An antibody approaching this site on a bacterial DUF3024 domain-containing protein faced a mixed chemical problem. The surface offered a strand rich in glutamates, a loop rich in arginines, and a patch of aliphatic and aromatic side chains. Charges and backbone groups that give up water on binding need new partners, while nonpolar surfaces need a close fit.

The target sequence was: MPAEIAPMTDTERWVVRQAVNERYGREVEIQDVETEIRLHIDDRELTLCPGFYWTDERGCHFVLSKTGDTRYRCMFFWRIRDRFATGREEYDDIGDCVTTLLKMQADEEARRLTGEDASGNA

The starting antibody Fv was: VH: DVQLVESGGGLVQPGGSRKLSCAASGFTFRRKGMHWVRQAPEKGLEWVAYINRDGSQIYYADTVKGRFTISRDNPKNTLFLQMTSLRSEDTAMYYCARQDDFSETVISILDVWGAGTTVTVSS VL: DIQLTQSPASLAVSLGQRVTISCRASESKPKNLEDFLQWYQQKPGQPPKLLIYAADILQSGVPARFSGSGSGTDFSLNIHPVEEDDIAMYFCQQLLIKRTTFGGGTKLEIK

The predicted pose of the binder on its target:
Amino acid sequence: MPAEIAPMTDTERWVVRQAVNERYGREVEIQDVETEIRLHIDDRELTLCPGFYWTDERGCHFVLSKTGDTRYRCMFFWRIRDRFATGREEYDDIGDCVTTLLKMQADEEARRLTGEDASGNA
Amino acid sequence: DVQLVESGGGLVQPGGSRKLSCAASGFTFRRKGMHWVRQAPEKGLEWVAYINRDGSQIYYADTVKGRFTISRDNPKNTLFLQMTSLRSEDTAMYYCARQDDFSETVISILDVWGAGTTVTVSS
Amino acid sequence: DIQLTQSPASLAVSLGQRVTISCRASESKPKNLEDFLQWYQQKPGQPPKLLIYAADILQSGVPARFSGSGSGTDFSLNIHPVEEDDIAMYFCQQLLIKRTTFGGGTKLEIK
Repeated sequence: MPAEIAPMTDTERWVVRQAVNERYGREVEIQDVETEIRLHIDDRELTLCPGFYWTDERGCHFVLSKTGDTRYRCMFFWRIRDRFATGREEYDDIGDCVTTLLKMQADEEARRLTGEDASGNA
Repeated sequence: DVQLVESGGGLVQPGGSRKLSCAASGFTFRRKGMHWVRQAPEKGLEWVAYINRDGSQIYYADTVKGRFTISRDNPKNTLFLQMTSLRSEDTAMYYCARQDDFSETVISILDVWGAGTTVTVSS
Repeated sequence: DIQLTQSPASLAVSLGQRVTISCRASESKPKNLEDFLQWYQQKPGQPPKLLIYAADILQSGVPARFSGSGSGTDFSLNIHPVEEDDIAMYFCQQLLIKRTTFGGGTKLEIK
């Protein structure tokens, strides 16, 4: 008997808010969203999952989805067709999920900016 | 075979009320978010309201907030728009539209539209 | 809410010509709306039909003479070559997190 995915808890929201606000040094608006996720590769139907969405001032979008009791997936993107995962398919701790997401994005953003700035030396 | 059919339009006096219905068929209605979009005669499209699959998230355009109520009856595959305090500027063709969400993204489109039902607010 | 301004409001062109329709979004969060920007075609007496989503991806069954472009808050729909079947209203739309707005529309006619 499949159970519906429970809503995000106040603790989950607080953990994500703290990590995101610390990363940017200011309060960032985090929106509650719904995501449709194929939990298993053979599923014929997508599962409706609660999620968090936010964006930074450089045009990056972030999505963190709850895929089960203490189960999470996340991604970031500038364009959805070039979206980035964090190397793990799923997390069992929301703090680990959001921290890894933010670190991976910071690394990718730095790589993109360094590439743009470094191209001037011949 | 996917179909949306609006009904309940007609002539109504200013200040009056009207309830629109949208009958869905050919898909699993309870799994799709739904919208109402209206179009005044010879004018553009104006979004009116959204309701998610279980009714737990509802959004309205500022122009109708407080006057219109979107709802759904999933067992009966029916979407509703209860309109009150109608004004002449509410005169329009009213469409219901199905939201389709792409897997593991935040991208959504309005992929199926009904043919519309006309509401005319006139003294 | 994000406001979308389309231009021109109407135009008439000859068969075979190129048409470019502009859509600009008000200042918003997020600052880049590419993935949330759609174009719809509405032929006379018909409901709207999706042409393009995510700024530049053609919906299945849409002819290749339609294309979309743009970034940030400035977007365009291009039609080349224009055919008789293209007589319609065209609308841009943004849909972000279940909320949406439409541009004012552009009426395309053939001379």

Numbering runs sequentially along each chain, and binder residues are marked VH or VL. All structures and binding outcomes came from computation, with nothing measured. Each trial edited the best design so far, called the incumbent.

Trial 1 made VH Arg53Tyr in CDR-H2, where the arginine formed a salt bridge with target Glu36 and lay against Leu48. Set against the incumbent, the variant was indistinguishable in predicted binding and was not kept. The tyrosine rested on target Glu34 and Leu48, so ring packing may have made up for the lost charge pair.

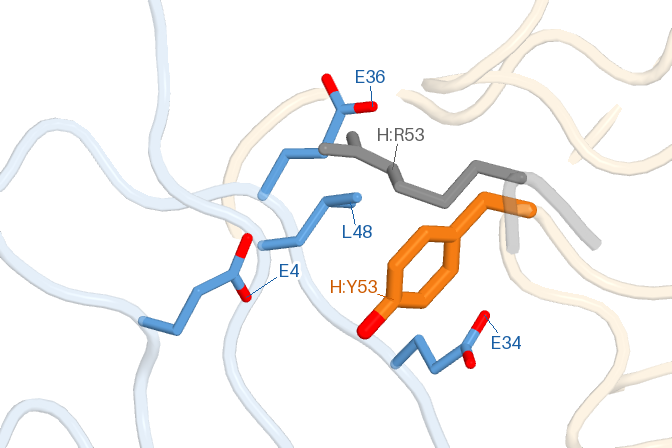
VH Arg53Tyr is shown with the old side chain in gray, the new one in orange, and target residues including Glu34, Glu36 and Leu48 in blue. Dashes in these pictures mark polar contacts in a single prediction; the text follows the consensus of the predictions, so the two can differ.

Trial 2 made VL Phe36Asn in CDR-L1, replacing a ring that leaned on target His61. The edit was predicted to leave the binder holding the target far less tightly. No reliable bound structure emerged, but a small polar amide plausibly could not supply the ring's broad nonpolar face.

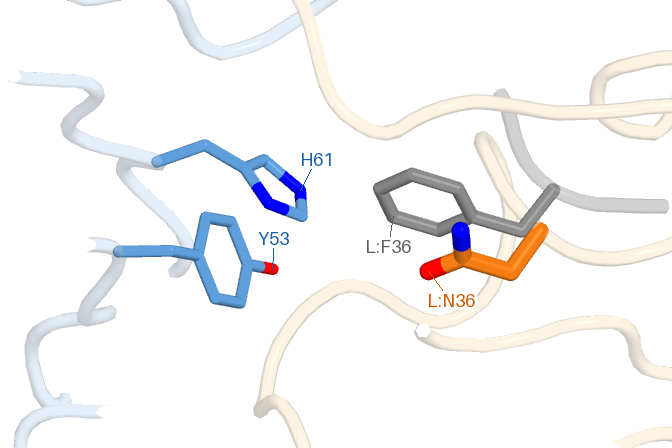
VL Phe36Asn is shown with target Tyr53 and His61.

Trial 3 combined VL Asn32Ile and VL Ile97Tyr. The CDR-L1 asparagine hydrogen-bonded to target His61 and the backbones of Gly59 and Trp78, while the CDR-L3 isoleucine touched target Val33 and Tyr53. With both edits in place, predicted affinity fell steeply. VL Ile32 merely touched Gly59, and VL Tyr97 exchanged the Tyr53 contact for packing and a backbone hydrogen bond at target Glu34. Losing the asparagine's network was a likely cost, though neither edit was tested alone.

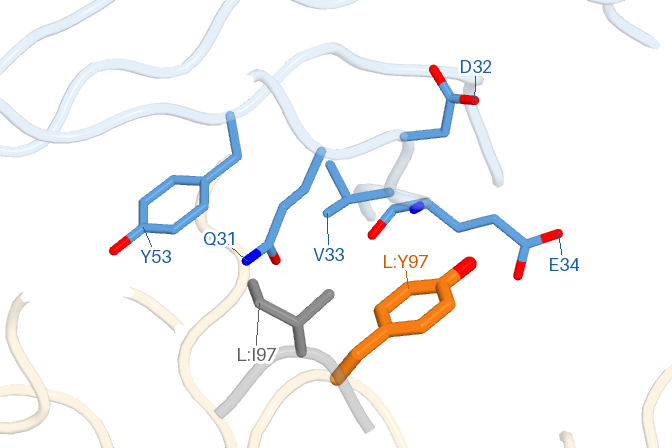
VL Ile97Tyr is shown with target Val33, Glu34 and Tyr53.

Trial 4 made VL Asp35His in CDR-L1. The aspartate formed a salt bridge with target Arg79, accepted a hydrogen bond from the Ile80 backbone, and nestled against both residues. Affinity was expected to decrease sharply with this edit, and the complex could not be modelled with confidence. A compact carboxylate can serve an arginine and a backbone NH together, which a bulkier, mostly neutral histidine probably could not.

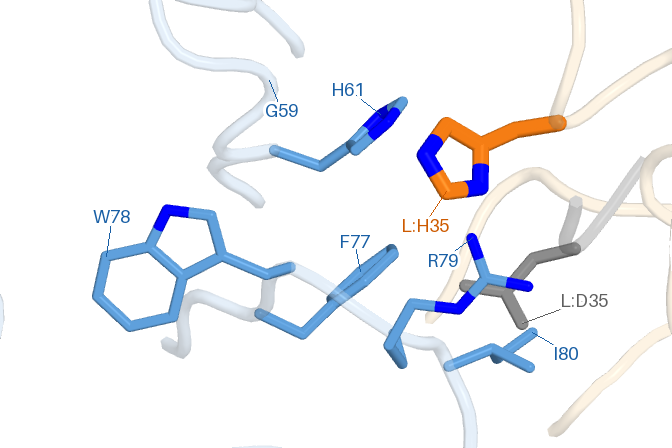
VL Asp35His is shown with target Trp78, Arg79 and Ile80.

Trial 5 paired VH Arg53Gln with VL Phe36Tyr, changing the arginine that met target Glu36 and Leu48 and the ring beside target His61. Compared with the incumbent, predicted binding was far inferior. There was no dependable structure to inspect. Glutamine offered neither charge nor ring, and the tyrosine's hydroxyl may have been hard to accommodate, but their effects could not be separated.

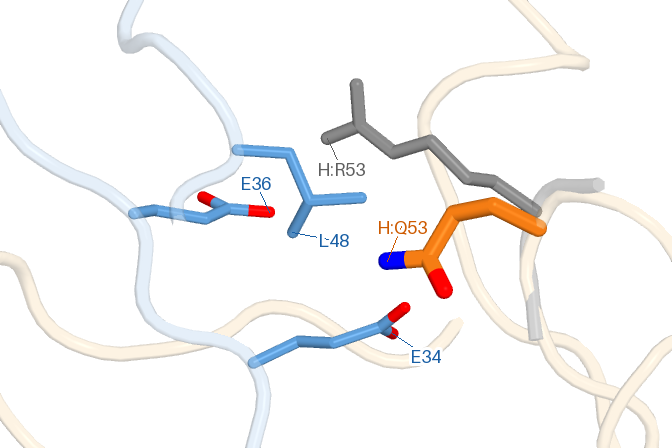
VH Arg53Gln is shown with target Glu34, Glu36 and Leu48.

Trial 6 made VH Asn52His and VH Arg53Phe. The asparagine touched and hydrogen-bonded to target Glu34, next to the arginine's bridge to Glu36. Together the edits probably left the binder gripping less tightly. The histidine kept both kinds of contact with Glu34, and the phenylalanine lay on Glu34 and Leu48, much as tyrosine had. That resemblance cast some suspicion on the histidine, although phenylalanine also lacks tyrosine's hydroxyl, and the contacts did not settle the matter.

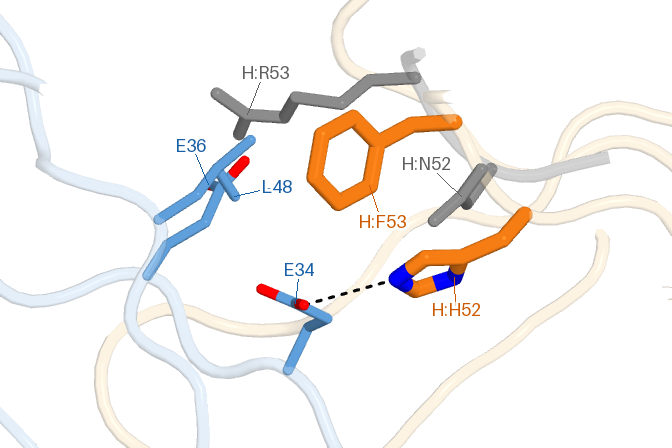
VH Asn52His and VH Arg53Phe are shown with target Glu34, Glu36 and Leu48.

Trial 7 brought together VH Arg53Ser, VH Ile107Arg and VL Ala54Phe. The old residues respectively bridged to target Glu36, rested on Ile80, and made a backbone hydrogen bond with Arg79. When all three edits went in, computed affinity dropped a long way, and no trustworthy complex was obtained. Serine's short reach, or added charge or bulk beside the target's basic loop, could each have contributed.

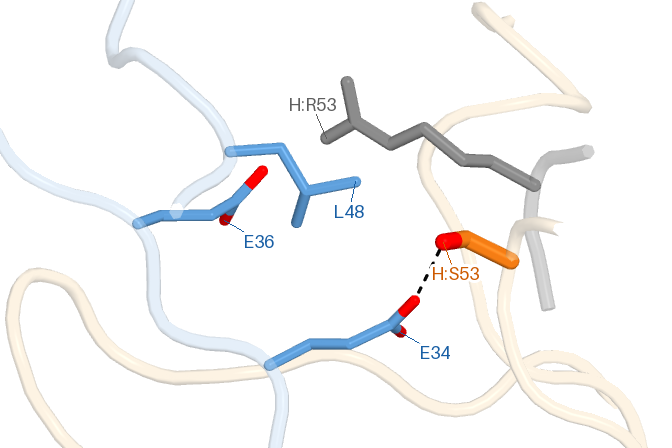
VH Arg53Ser is shown with target Glu34, Glu36 and Leu48.

Trial 8 made VH Ser103Glu and VH Glu104Gly in CDR-H3. The serine only grazed target Glu36 and Leu46. The glutamate paired backbone to backbone with Glu36, touched Ile37, and hydrogen-bonded to the Arg38 backbone. With this pair, affinity was predicted to increase, and the variant became the incumbent. VH Glu103 took over the bond to the Arg38 backbone and lay against Leu46, while VH Gly104 preserved the pairing with Glu36. Moving the carboxylate one position, with a flexible glycine beside it, may have let the loop sit more comfortably along the target strand.

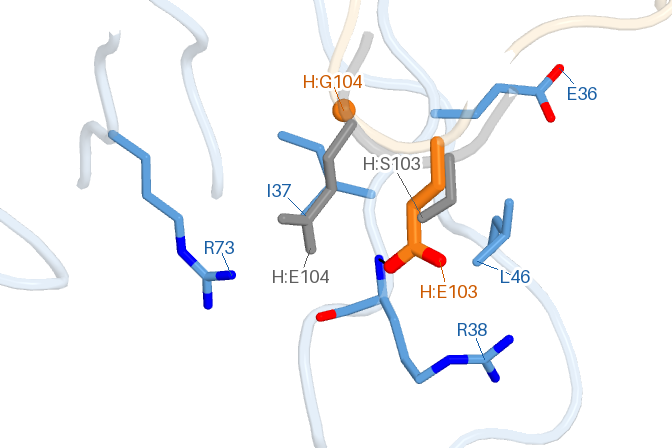
VH Ser103Glu and VH Glu104Gly are shown with target Glu36, Ile37, Arg38 and Leu46.

Trial 9 made VH Asn52Tyr, replacing the amide that hydrogen-bonded to target Glu34. Against the incumbent, its modelled binding was inferior, and it was dropped. The tyrosine instead hydrogen-bonded to target Glu36 and touched Leu48, while VL Asn32 lost its bond to the Trp78 backbone and VL Leu96 left target Tyr53. A larger residue here may have disturbed the seating of the whole Fv, a reading also compatible with the earlier histidine result.

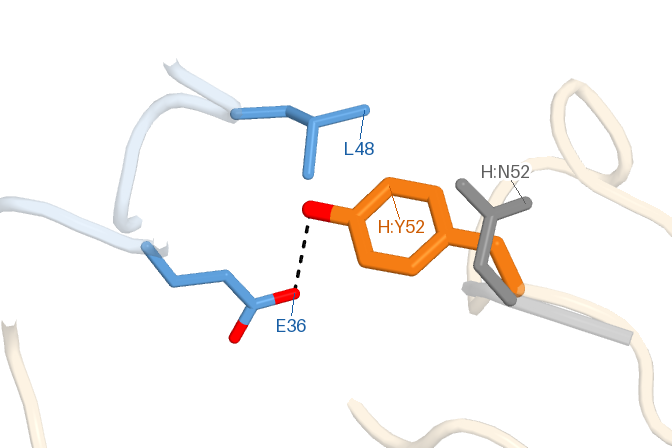
VH Asn52Tyr is shown with target Glu36 and Leu48, with the old binder laid onto the new pose.

Trial 10 combined VH Asp101Ile, VH Val106Ile and VL Pro30Glu. The aspartate sat close to the like charge of target Glu36, the valine touched target Val33, Tyr53 and Val63, and the proline lay on Thr55 and His61. The trio was predicted to tighten binding and was carried forward. VH Ile106 kept the same nonpolar partners, while VH Ile101 and VL Glu30 hardly reached the target. Salt bridges appeared from VH Glu103 to target Arg38 and from VL Glu34 to target Arg79. Relief of repulsion and a fuller hydrophobic fit were both plausible, but no edit could be credited alone.

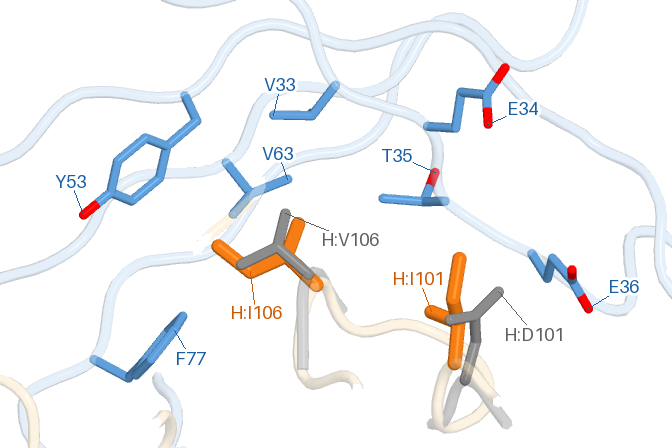
VH Asp101Ile and VH Val106Ile are shown with target Val33, Glu36, Tyr53 and Val63.

Trial 11 made VH Arg31Trp and VH Arg53Glu. The first arginine, in CDR-H1, bridged to target Glu45 and hydrogen-bonded to the Leu46 backbone, and the second bridged to Glu36. Once both were replaced, predicted affinity fell markedly. The tryptophan touched only target Leu48, and the new glutamate sat near target Glu34 and Glu36. Giving up two salt bridges while pressing one acid toward two others probably explained the loss.

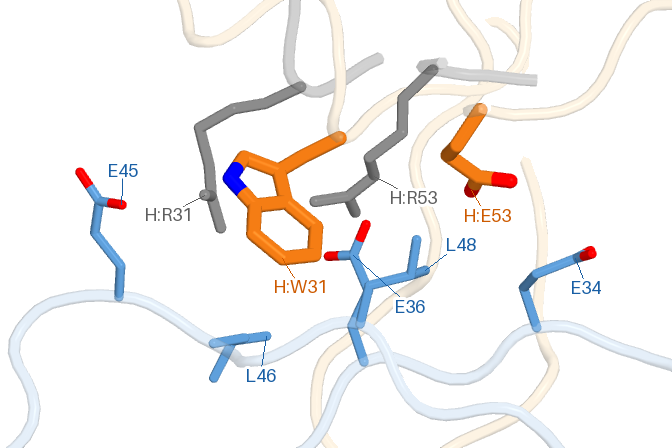
VH Arg31Trp and VH Arg53Glu are shown with target Glu34, Glu36, Glu45 and Leu48.

Trial 12 made VL Glu34Tyr in CDR-L1, where the glutamate lay along target Arg79 and formed a salt bridge with it. Affinity was expected to stay about where it was, so the incumbent stood. The tyrosine still lay against Arg79, although VL Ala54 lost its backbone hydrogen bond there. Aromatic rings pack well on arginine, and nearby aspartates may already have met that residue's need for negative charge.

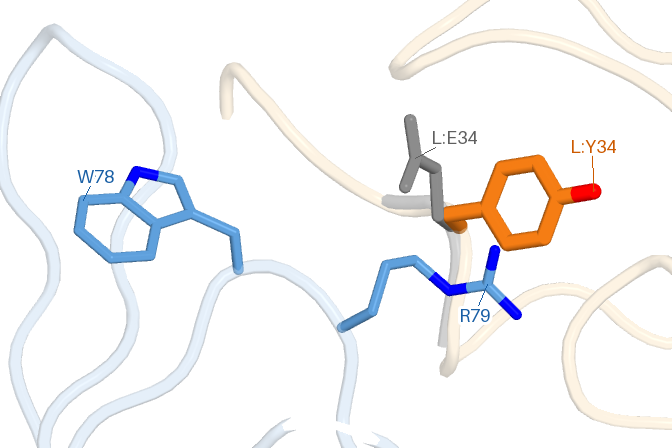
VL Glu34Tyr is shown with target Trp78 and Arg79.

Trial 13 made VH Arg53Ile, VH Glu103Leu and VH Gly104Trp. The old residues supplied, in order, salt bridges to target Glu36 and Arg38 and the backbone pairing with Glu36. Beside the incumbent, this variant was far inferior in computed binding. The isoleucine touched target Glu34 and Leu48, the leucine found no lasting partner, and the tryptophan lay on Ile37 and Arg83 without the backbone bond. Added nonpolar surface apparently could not replace the three polar links.

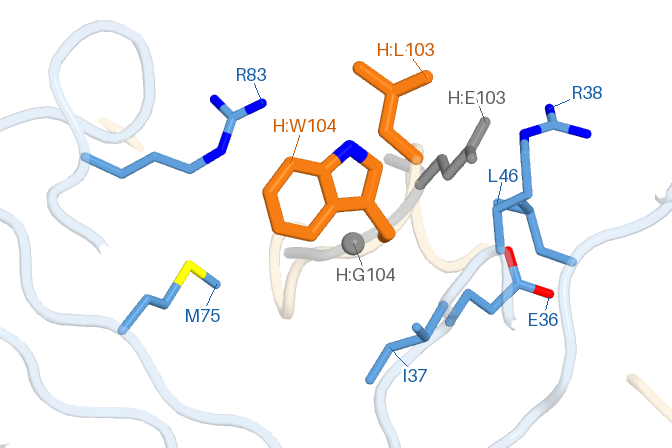
VH Glu103Leu and VH Gly104Trp are shown with target Glu36, Ile37, Arg38 and Arg83.

Trial 14 made VH Ile107Lys in CDR-H3, where the isoleucine rested on target Ile80. The edit probably left binding about as tight as before, and it was not adopted. The lysine also touched Ile80, presumably using its methylene chain as a stand-in for the isoleucine. Positive charge at this position therefore seemed an insufficient explanation for trial 7.

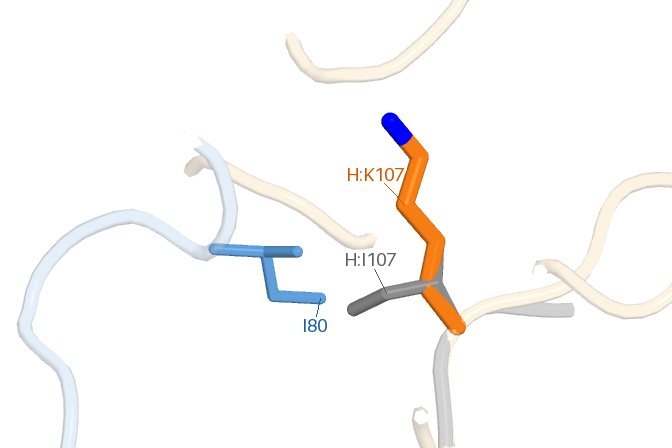
VH Ile107Lys is shown with target Ile80.

Trial 15 combined VH Arg31Tyr, VH Ile101Leu and VL Asp56His. The arginine bridged to target Glu45, the isoleucine brushed Glu34 and Glu36, and the CDR-L2 aspartate bridged to both Arg79 and Arg81. With these edits installed, modelled affinity fell far below the incumbent's. The tyrosine kept only packing on Glu45, the leucine touched Thr35 and Glu36, and the histidine had no stable contact. Losing charge pairs on both chains was the likely cause, though the shares were unknown.

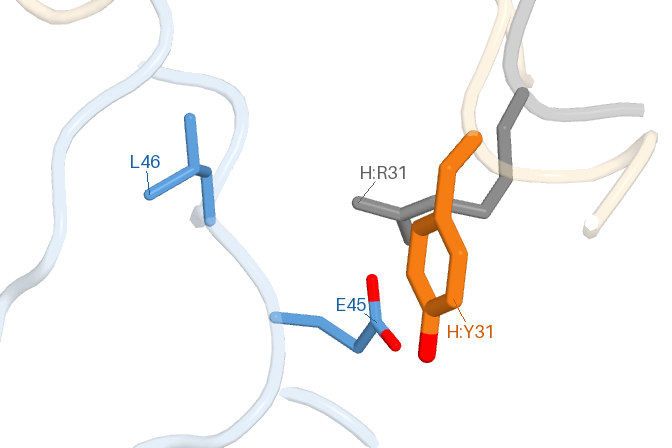
VH Arg31Tyr is shown with target Glu45 and Leu46.

Trial 16 made VH Ile101Lys, replacing a side chain that scarcely met target Glu34 and Glu36. Affinity was predicted to increase, and this variant became the incumbent. The lysine stretched along target Glu34, Thr35 and Glu36 and hydrogen-bonded to the Glu34 backbone, while VH Arg30 gained a salt bridge to Glu45. The lysine formed no salt bridge itself, but its reach and positive charge probably suited this acidic strand better than isoleucine or the original aspartate.

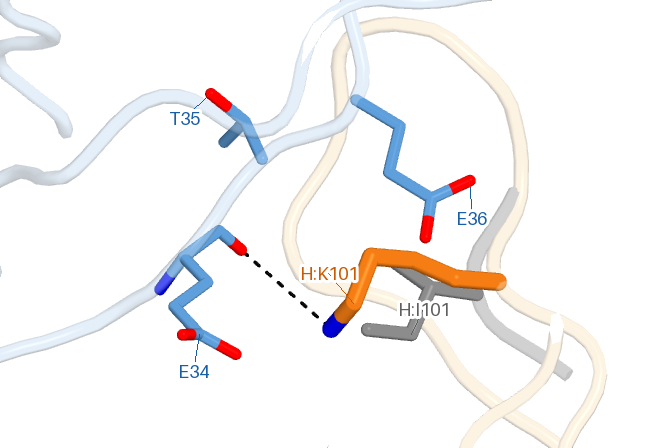
VH Ile101Lys is shown with target Glu34, Thr35 and Glu36.

That variant was the best overall, with a confidently modelled interface and far better predicted binding than the start. It carried VH Asp101Lys, VH Ser103Glu, VH Glu104Gly, VH Val106Ile and VL Pro30Glu.

Its sequence was: VH: DVQLVESGGGLVQPGGSRKLSCAASGFTFRRKGMHWVRQAPEKGLEWVAYINRDGSQIYYADTVKGRFTISRDNPKNTLFLQMTSLRSEDTAMYYCARQDKFEGTIISILDVWGAGTTVTVSS VL: DIQLTQSPASLAVSLGQRVTISCRASESKEKNLEDFLQWYQQKPGQPPKLLIYAADILQSGVPARFSGSGSGTDFSLNIHPVEEDDIAMYFCQQLLIKRTTFGGGTKLEIK

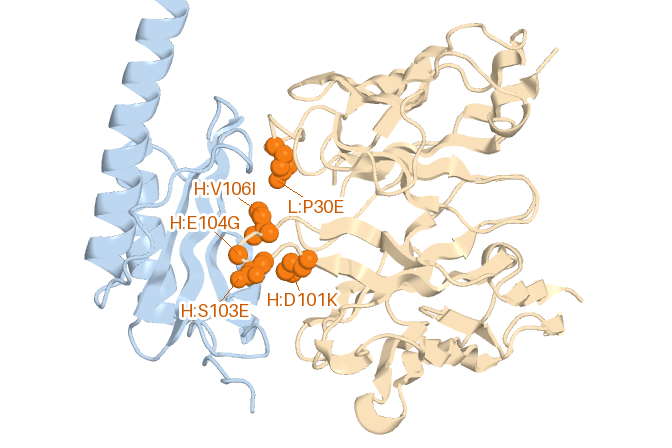
The whole final complex is shown with the target in pale blue, the binder in pale orange, and side chains that differ from the start as orange spheres.

The predictions favored matching charge patch by patch. Along target Glu34, Glu36 and Glu45, they favored lysine at VH 101, a compact asparagine at VH 52, and arginines at VH 31 and VH 53, although tyrosine could substitute at the latter. Glutamate at VH 103 with glycine at VH 104 served target Arg38 and the Glu36 backbone. On the basic loop, they favored aspartate at VL 35 and, less directly, at VL 56, along with the nearby hydrogen bonds of VL Asn32. The nonpolar contacts suited phenylalanine at VL 36, against target His61 and Phe77, and isoleucines at VH 106 and VL 97, against target Val33 and Tyr53. VL 34 and VH 107 each tolerated a different side chain that preserved packing. The predictions argued against acids facing the target's glutamates, bulky rings at VH 52, a small polar residue at VL 36, and trading several well-placed polar bonds for hydrophobic bulk.